# Substitutions in a minibinder against an Exiguobacterium DUF402 domain-containing protein

Target, a DUF402 domain-containing protein from Exiguobacterium: MIKKRYADRRDWRRITQRHYVHEQVENEVFNGHVTLLQLIEVTSPLDVRYGDEIVRIADAGYVWVQQFPIDAHHAVTSMYDAAGQLVQTYIDICLRTGLEDGRVYWEDLFLDLIALPSGQVVSRCG

Starting binder: MSDDDDDDDSKVRKMLRVVIKALPKVMRRFKEWRKENDSDDIKELAKEYVKLLEEFQEPFRKFLK

Predicted starting complex, target first:
């Protein structure tokens, strides 16, 4: 099953206040969309367990930076805590990415790769 | 007095531009690493990418303060 998801995360009820910006970028190594989502207020922190490691990926002050290369089948989300430290890199495998009414989207294939600063790499389906 | 609009939207866009300026350095080093290591192991690729992101987070952290 394919689900369309939006970079602004408007439908994610955990975020109650956010700032969101988007720029289309072309430079020597990247052509596509880059977005930044700042989590101002959330209903609760989000912790995820990867084996013996628990990682907080969302809380007030966190920043998510997303990269959507044009004509690629992946999207990358780099998640930073309120102190600016990277806590997780999340790679979505997707059918395509694009713009819909000015909103950056991707079509999620529910196959994901997670890489942690500890060196742990996890694959997930769904 | 300057009419600085340090509103949150302007600050967030400046933050994004800091990231965009850092992105080529990370991607270039990742390409160089790939040429030298010739790996098809997706886990090794992901590990190296995270490591490179960590090396370049300091300018980003200074902006967030």
């Amino acid at each position: 099953m394919i689900k369309k998801r939006y970079a602004d995360r408007r439908d994610w009820r955990r975020i109650t206040q956010r700032h969101y910006v988007h720029e289309q970028v072309e430079n020597e190594v990247f052509n596509g969309h880059v977005t930044l989502l700042q989590l101002i207020e959330v209903t609760s922190p989000l912790d995820v367990r990867y084996g013996d490691e628990i990682v907080r990926i969302a809380d007030a002050g966190y920043v998510w930076v997303q990269q959507f290369p044009i004509d690629a089948h992946h999207a990358v989300t780099s998640m930073y805590d309120a102190a600016g430290q990277l806590v997780q890199t999340y790679i979505d495998i997707c059918l395509r990415t694009g713009l819909e009414d000015g909103r950056v989207y991707w079509e999620d294939l529910f196959l994901d790769l997670i890489a942690l600063p500890s060196g742990q790499v996890v694959s997930r389906c769904g | 007095m300057s009419d600085d609009d340090d509103d949150d939207d302007s600050k967030v866009r400046k933050m994004l531009r800091v990231v965009i300026k850092a992105l080529p350095k990370v991607m270039r080093r990742f390409k160089e690493w790939r040429k030298e290591n010739d790996s098809d192991d997706i886990k090794e690729l992901a590990k190296e990418y995270v490591k490179l992101l960590e090396e370049f987070q300091e300018p980003f952290r200074k902006f967030l303060k």

All structures and changes in binding described here were predicted by a computational model, and none was measured.

## The binder's N-terminal loop and helix faces

Step 1 introduced p.Ser2Asn, which scored level with the parent sequence and was not kept. Ser2, in the binder's N-terminal loop, had no stable contact with the target. The variant could not be placed reliably, so any contacts of Asn2 remained unknown.

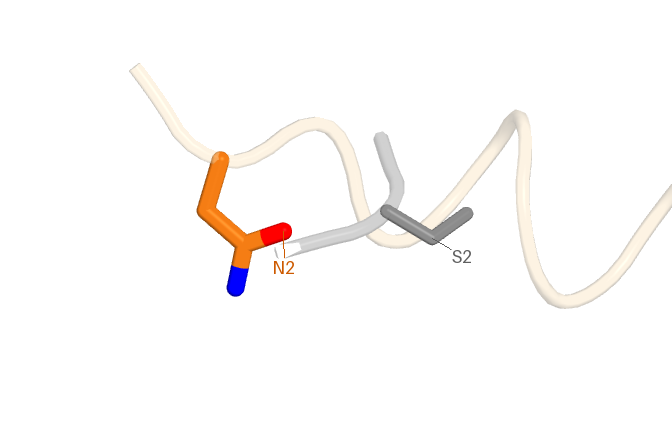
The p.Ser2Asn variant is overlaid on the parent's pose, with the old side chain gray, the new one orange, and no target residue (blue in the close-ups) near enough to appear. These views use one predicted model apiece and draw its polar contacts as dashes; the text counts only contacts that most of the models share.

In step 2, p.Lys47Gln was predicted to be tolerated but was not adopted. Lys47 in helix 2 had rested against target Gly119 and Val121. Glutamine still lay against Val121 and hydrogen-bonded to the Gly119 backbone, so neither the positive charge nor the new bond appeared decisive.

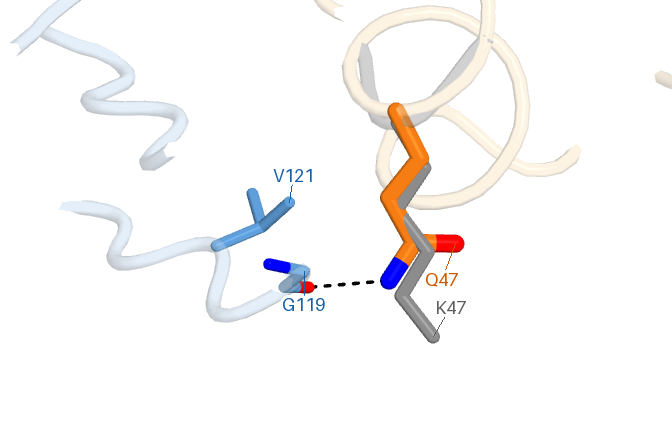
The p.Lys47Gln substitution is shown with target Gly119 and Val121.

Step 3 combined p.Leu16Trp with p.Ala46Asp and underperformed in silico. Leu16 in helix 1 had nestled among target Val21, His22, Glu23, Val34 and Leu36, while Ala46 in helix 2 met target Leu113 and Val121. The variant gave no dependable pose. A bulky indole could have crowded the first site, or a carboxylate could have been costly to bury at the second, but the effects were not separated.

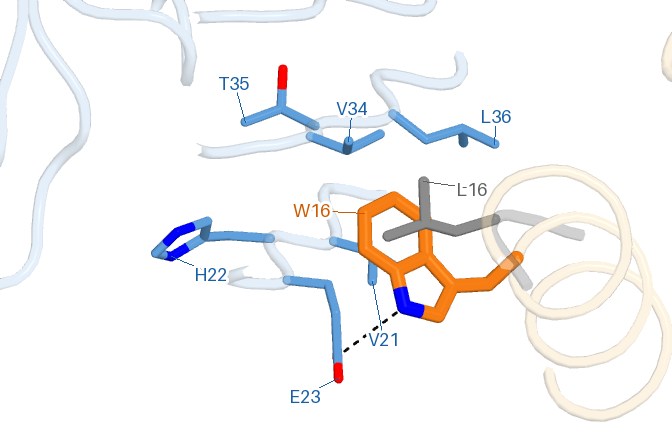
The p.Leu16Trp substitution is shown with target Val21, His22, Glu23, Val34, Thr35 and Leu36.

In step 4, p.Ala46Lys alone was predicted to weaken binding. The pose was again uncertain, leaving no contacts to compare. The nonpolar target surface at Leu113 and Val121, which had accommodated alanine's methyl group, probably suited a long, charged side chain poorly.

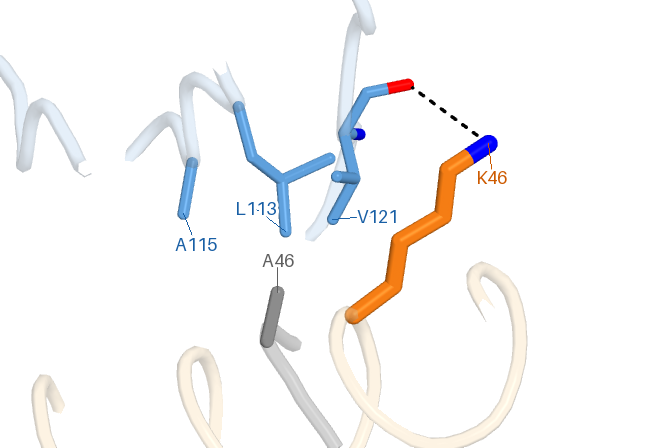
The p.Ala46Lys substitution is shown with target Leu113, Ala115 and Val121.

## The ends of the binder's helices and its polar contacts

With p.Phe60Ile, the step 5 variant was predicted to bind far more tightly and became the parent sequence. Near the end of helix 2, isoleucine met the same target residues as phenylalanine had, Val63 and Tyr80. Elsewhere, binder Tyr49 reached target Val76, and binder Leu53 gained contact with target Ser78 and a backbone hydrogen bond to Tyr80, while binder Leu23 left target Gln67. The smaller, branched side chain may have let helix 2 settle more closely onto the target's strands.

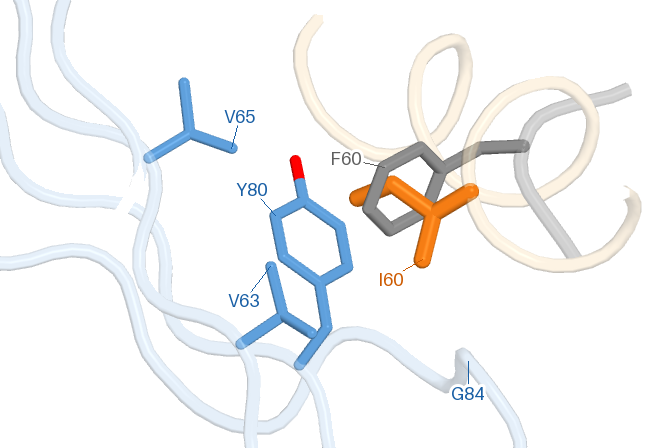
The p.Phe60Ile substitution is shown with target Val63, Val65, Tyr80 and Gly84.

Step 6, p.Asp3Asn, left predicted binding essentially unchanged and was not retained. Neither residue engaged the target consistently from the N-terminal loop, which probably explained why removing the charge mattered little.

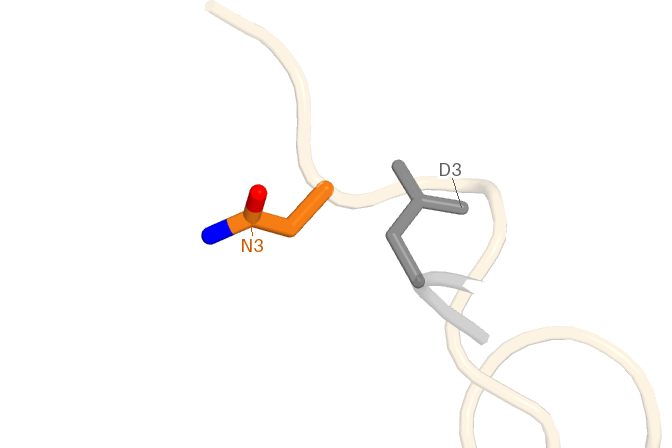
The p.Asp3Asn substitution is shown with the old binder overlaid on the new pose and no target residue close enough to draw.

The p.Arg13Leu variant of step 7 scored below the parent sequence. From helix 1, Arg13 had lain along target Val21, hydrogen-bonded to the His22 backbone and formed a salt bridge with Glu23. Leucine preserved only the Val21 contact, and binder Arg17 also stopped packing against Glu23. Nonpolar contact alone seemed unable to replace the guanidinium group's interactions along this strand.

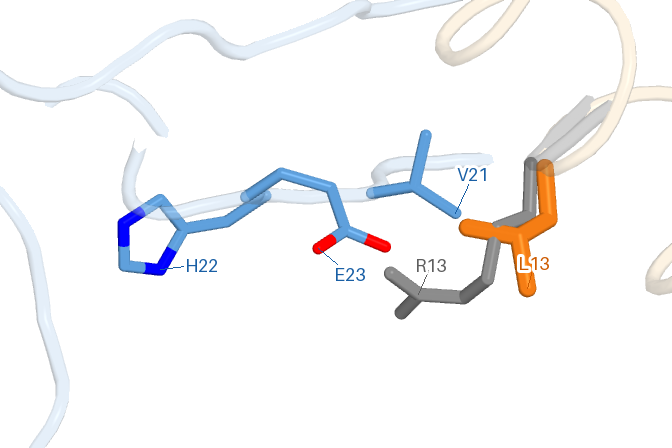
The p.Arg13Leu substitution is shown with target Val21, His22 and Glu23.

In step 8, p.Lys43Met was predicted to be neutral, and the parent sequence stood. Both side chains leaned on target Val121 from helix 2, suggesting that lysine had made this contact through its hydrocarbon stem, which methionine could mimic.

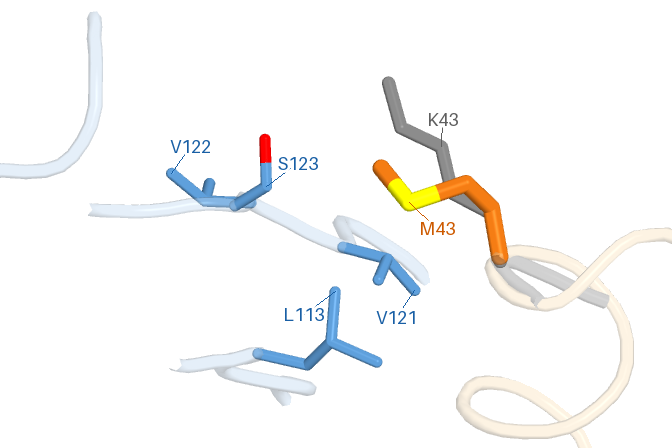
The p.Lys43Met substitution is shown with target Leu113, Val121, Val122 and Ser123.

Together, p.Leu23Arg and p.Arg61Lys were predicted to be damaging in step 9. In helix 1, position 23 exchanged nonpolar contact with target Phe30 for hydrogen bonds to Gln67 and Tyr80. In helix 2, Lys61 lay against target Gly84 and Gln85 but lacked arginine's hydrogen bonds to Gln85 and the Ala83 backbone. Binder Leu64 reached target Val63, but the contacts that Tyr49 and Leu53 had gained in step 5 disappeared. The new polar bonds apparently did not offset the losses, although neither substitution could be blamed individually.

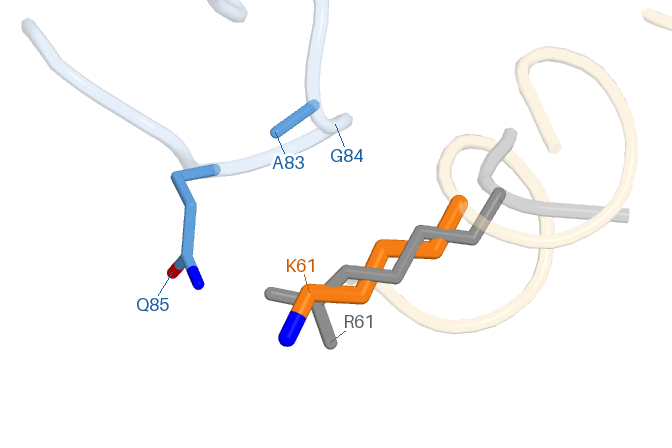
The p.Arg61Lys substitution is shown with target Ala83, Gly84 and Gln85.

Step 10 paired p.Glu54Arg with p.Gln57Leu, both in helix 2, and the variant was predicted to bind much more weakly. Position 54 stayed against target Leu86 despite the charge reversal. Gln57 had fitted against target Tyr80, Gln85 and Leu86, hydrogen-bonding to Gln85 and the Leu86 backbone, whereas leucine merely grazed Tyr80. Other contacts shifted along both helices. Loss of the amide's bonds was a plausible cause, but a contribution from Arg54 could not be excluded.

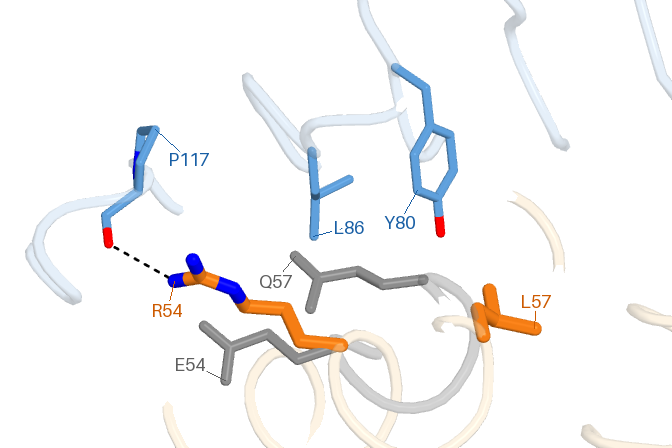
The p.Gln57Leu and p.Glu54Arg substitutions are shown with target Tyr80, Leu86 and Pro117, with the old binder overlaid on the new pose.

## Binder positions facing the target's strands and adjoining loops

In step 11, p.Pro24Asp with p.Lys43Val outperformed the parent sequence in silico, and both were carried forward. In helix 1, Asp24 kept proline's contact with target Val29 and added a hydrogen bond to Asn27. Val43, like lysine, rested on target Val121. Nearby, binder Leu23 moved from target Phe30 to Gln67, and binder Leu53 and Glu54 reached target Leu86 and Pro117, respectively. Binder Asp9 lost a hydrogen bond to target His19, and binder Leu16 lost contact with target Thr35. The Asn27 bond and removal of a helix-disrupting proline could both have helped, but neither substitution was tested alone.

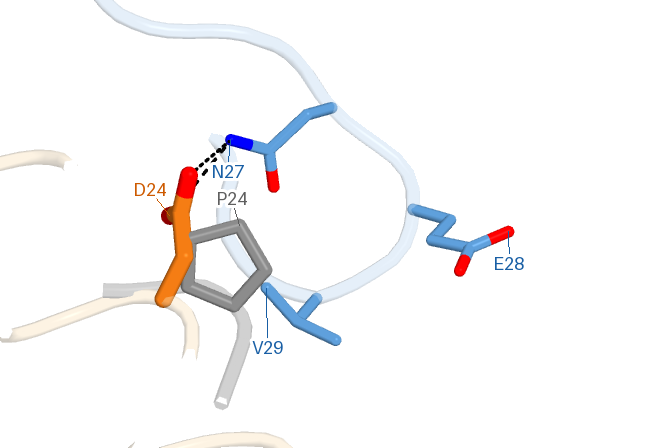
The p.Pro24Asp substitution is shown with target Asn27, Glu28 and Val29.

Step 12, comprising p.Arg13Lys and p.Ala46Gly, scored far below the parent sequence. Although still positively charged, Lys13 only brushed target Val21 and reproduced neither arginine's bond to the His22 backbone nor its salt bridge with Glu23. Binder Arg17 again lost its packing against Glu23. Ala46 had only skimmed target Ile91, Leu113 and Ala115 in this parent, and glycine skimmed just the first two. The lost arginine interactions and glycine's poor helix propensity may both have contributed.

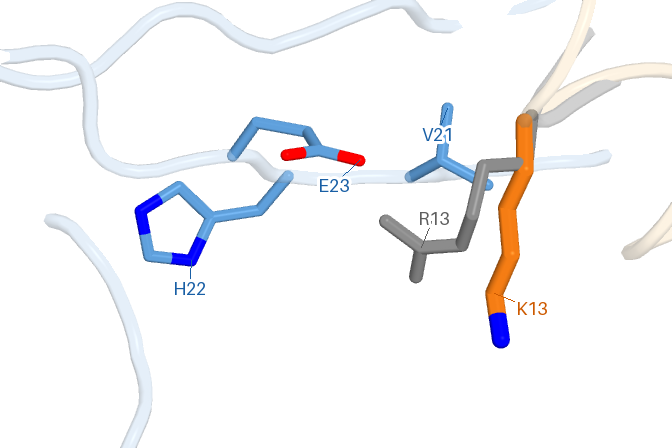
The p.Arg13Lys substitution is shown with target Val21, His22 and Glu23.

In step 13, p.Val12Leu was predicted to weaken binding. Val12 in helix 1 had sat against target His19 and Val21, and leucine extended this footprint to Tyr20 and Leu36. The added contacts did not explain the result, though the longer side chain may have fitted with some strain.

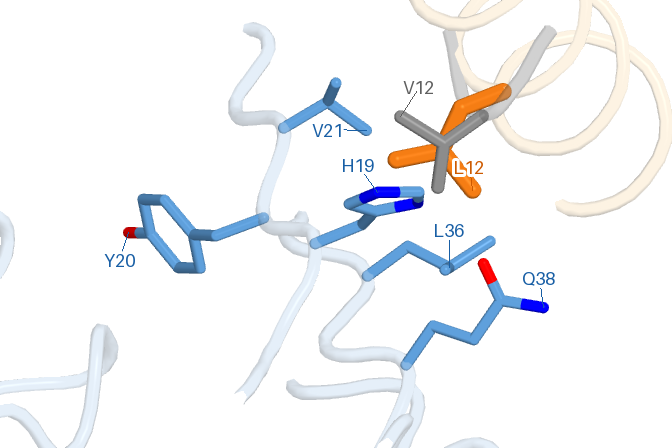
The p.Val12Leu substitution is shown with target His19, Tyr20, Val21, Leu36 and Gln38.

The p.Ile20Phe substitution of step 14 was predicted to be severely damaging. Ile20 in helix 1 had contacted target Glu23, Val25 and Val34. Phenylalanine retained the valines but exchanged Glu23 for Phe30. On helix 2, Val50, Glu54 and Leu64 lost contact with target Pro117, Leu86 and Val63, respectively, suggesting that the rigid ring had disturbed the seating of the whole binder.

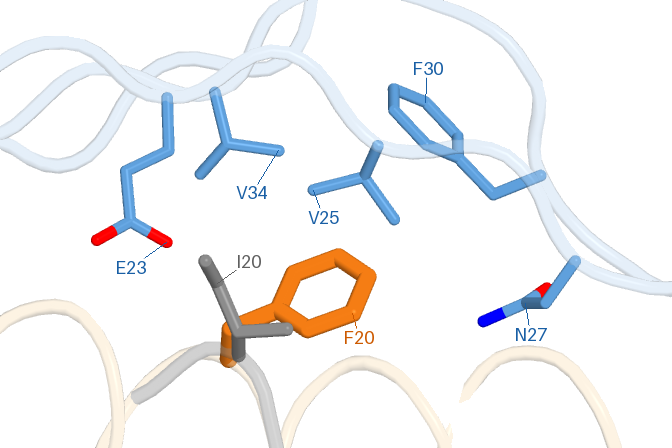
The p.Ile20Phe substitution is shown with target Glu23, Val25, Asn27, Phe30 and Val34.

Step 15 joined p.Val12Leu to p.Arg13Gln and underperformed in silico by a wide margin. Leu12 made the same contacts as in step 13. Gln13 kept the contact with target Val21 and the bond to the His22 backbone, but formed a hydrogen bond to Glu23 in place of the salt bridge. Because the decline exceeded that with p.Val12Leu alone, losing the charge pair probably carried its own cost.

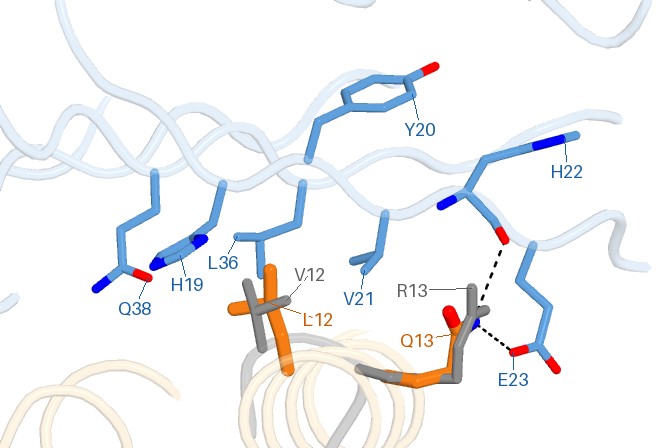
The p.Val12Leu and p.Arg13Gln substitutions are shown with target His19, Tyr20, Val21, His22, Glu23, Leu36 and Gln38.

In step 16, p.Leu53Val was predicted to strengthen binding and was adopted. Leu53 in helix 2 had contacted target Leu86 and Thr89, whereas valine met only Leu86. Binder Tyr49 now reached Thr89, and binder Ala46 settled onto target Leu113 and Val121, although binder Glu54 left Leu86. The shorter side chain may have allowed its helical neighbours a closer approach.

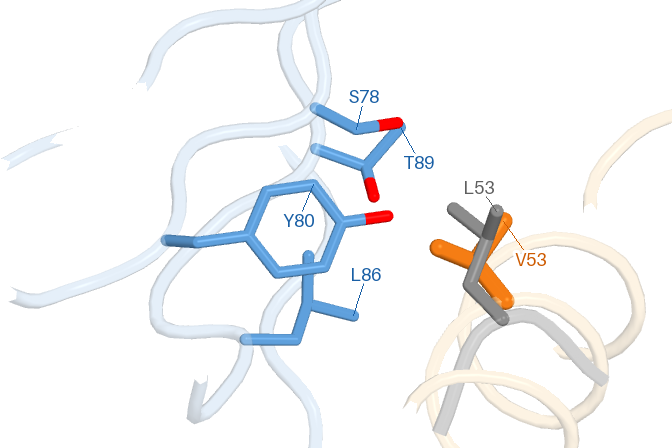
The p.Leu53Val substitution is shown with target Ser78, Tyr80, Leu86 and Thr89.

## The interface as a whole

The best design carried p.Pro24Asp, p.Lys43Val, p.Leu53Val and p.Phe60Ile. It had a confidently modelled interface and was predicted to bind far more tightly than the starting binder.

Final binder: MSDDDDDDDSKVRKMLRVVIKALDKVMRRFKEWRKENDSDDIVELAKEYVKLVEEFQEPIRKFLK

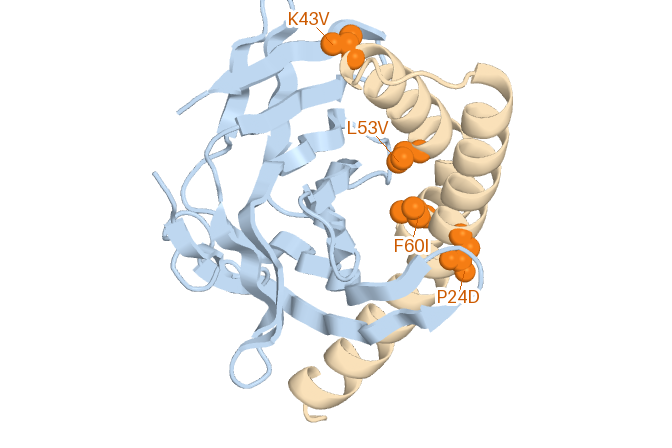
The final complex is shown with the target pale blue, the binder pale orange, and side chains that differ from the start as orange spheres.

On binder helix 1, the predictions favored aliphatic residues of the original size: Val12, Ile20 and, less certainly, Leu16, covering the target strands around Val21, Val25, Val34 and Leu36. They also favored arginine at position 13, bonded to the target's His22 backbone and Glu23. Asp24 beside target Asn27 was favored together with Val43 on helix 2.

On helix 2, the predictions favored compact, branched side chains, with Ile60 against target Tyr80 and Val53 against target Leu86, and a small alanine at position 46 facing target Leu113 and Val121. Paired substitutions gave more tentative support to keeping the hydrogen-bonding Gln57 and Arg61 by the target loop around Gln85, and Leu23 on helix 1. Binder positions 2, 3, 43 and 47 tolerated the single substitutions tried.

The predictions argued against enlarging binder residues 12 or 20, placing a charged side chain at position 46, or replacing Arg13. Additional contacts did not reliably improve predicted binding, and the clearest gains from single substitutions came from making nonpolar side chains on helix 2 smaller.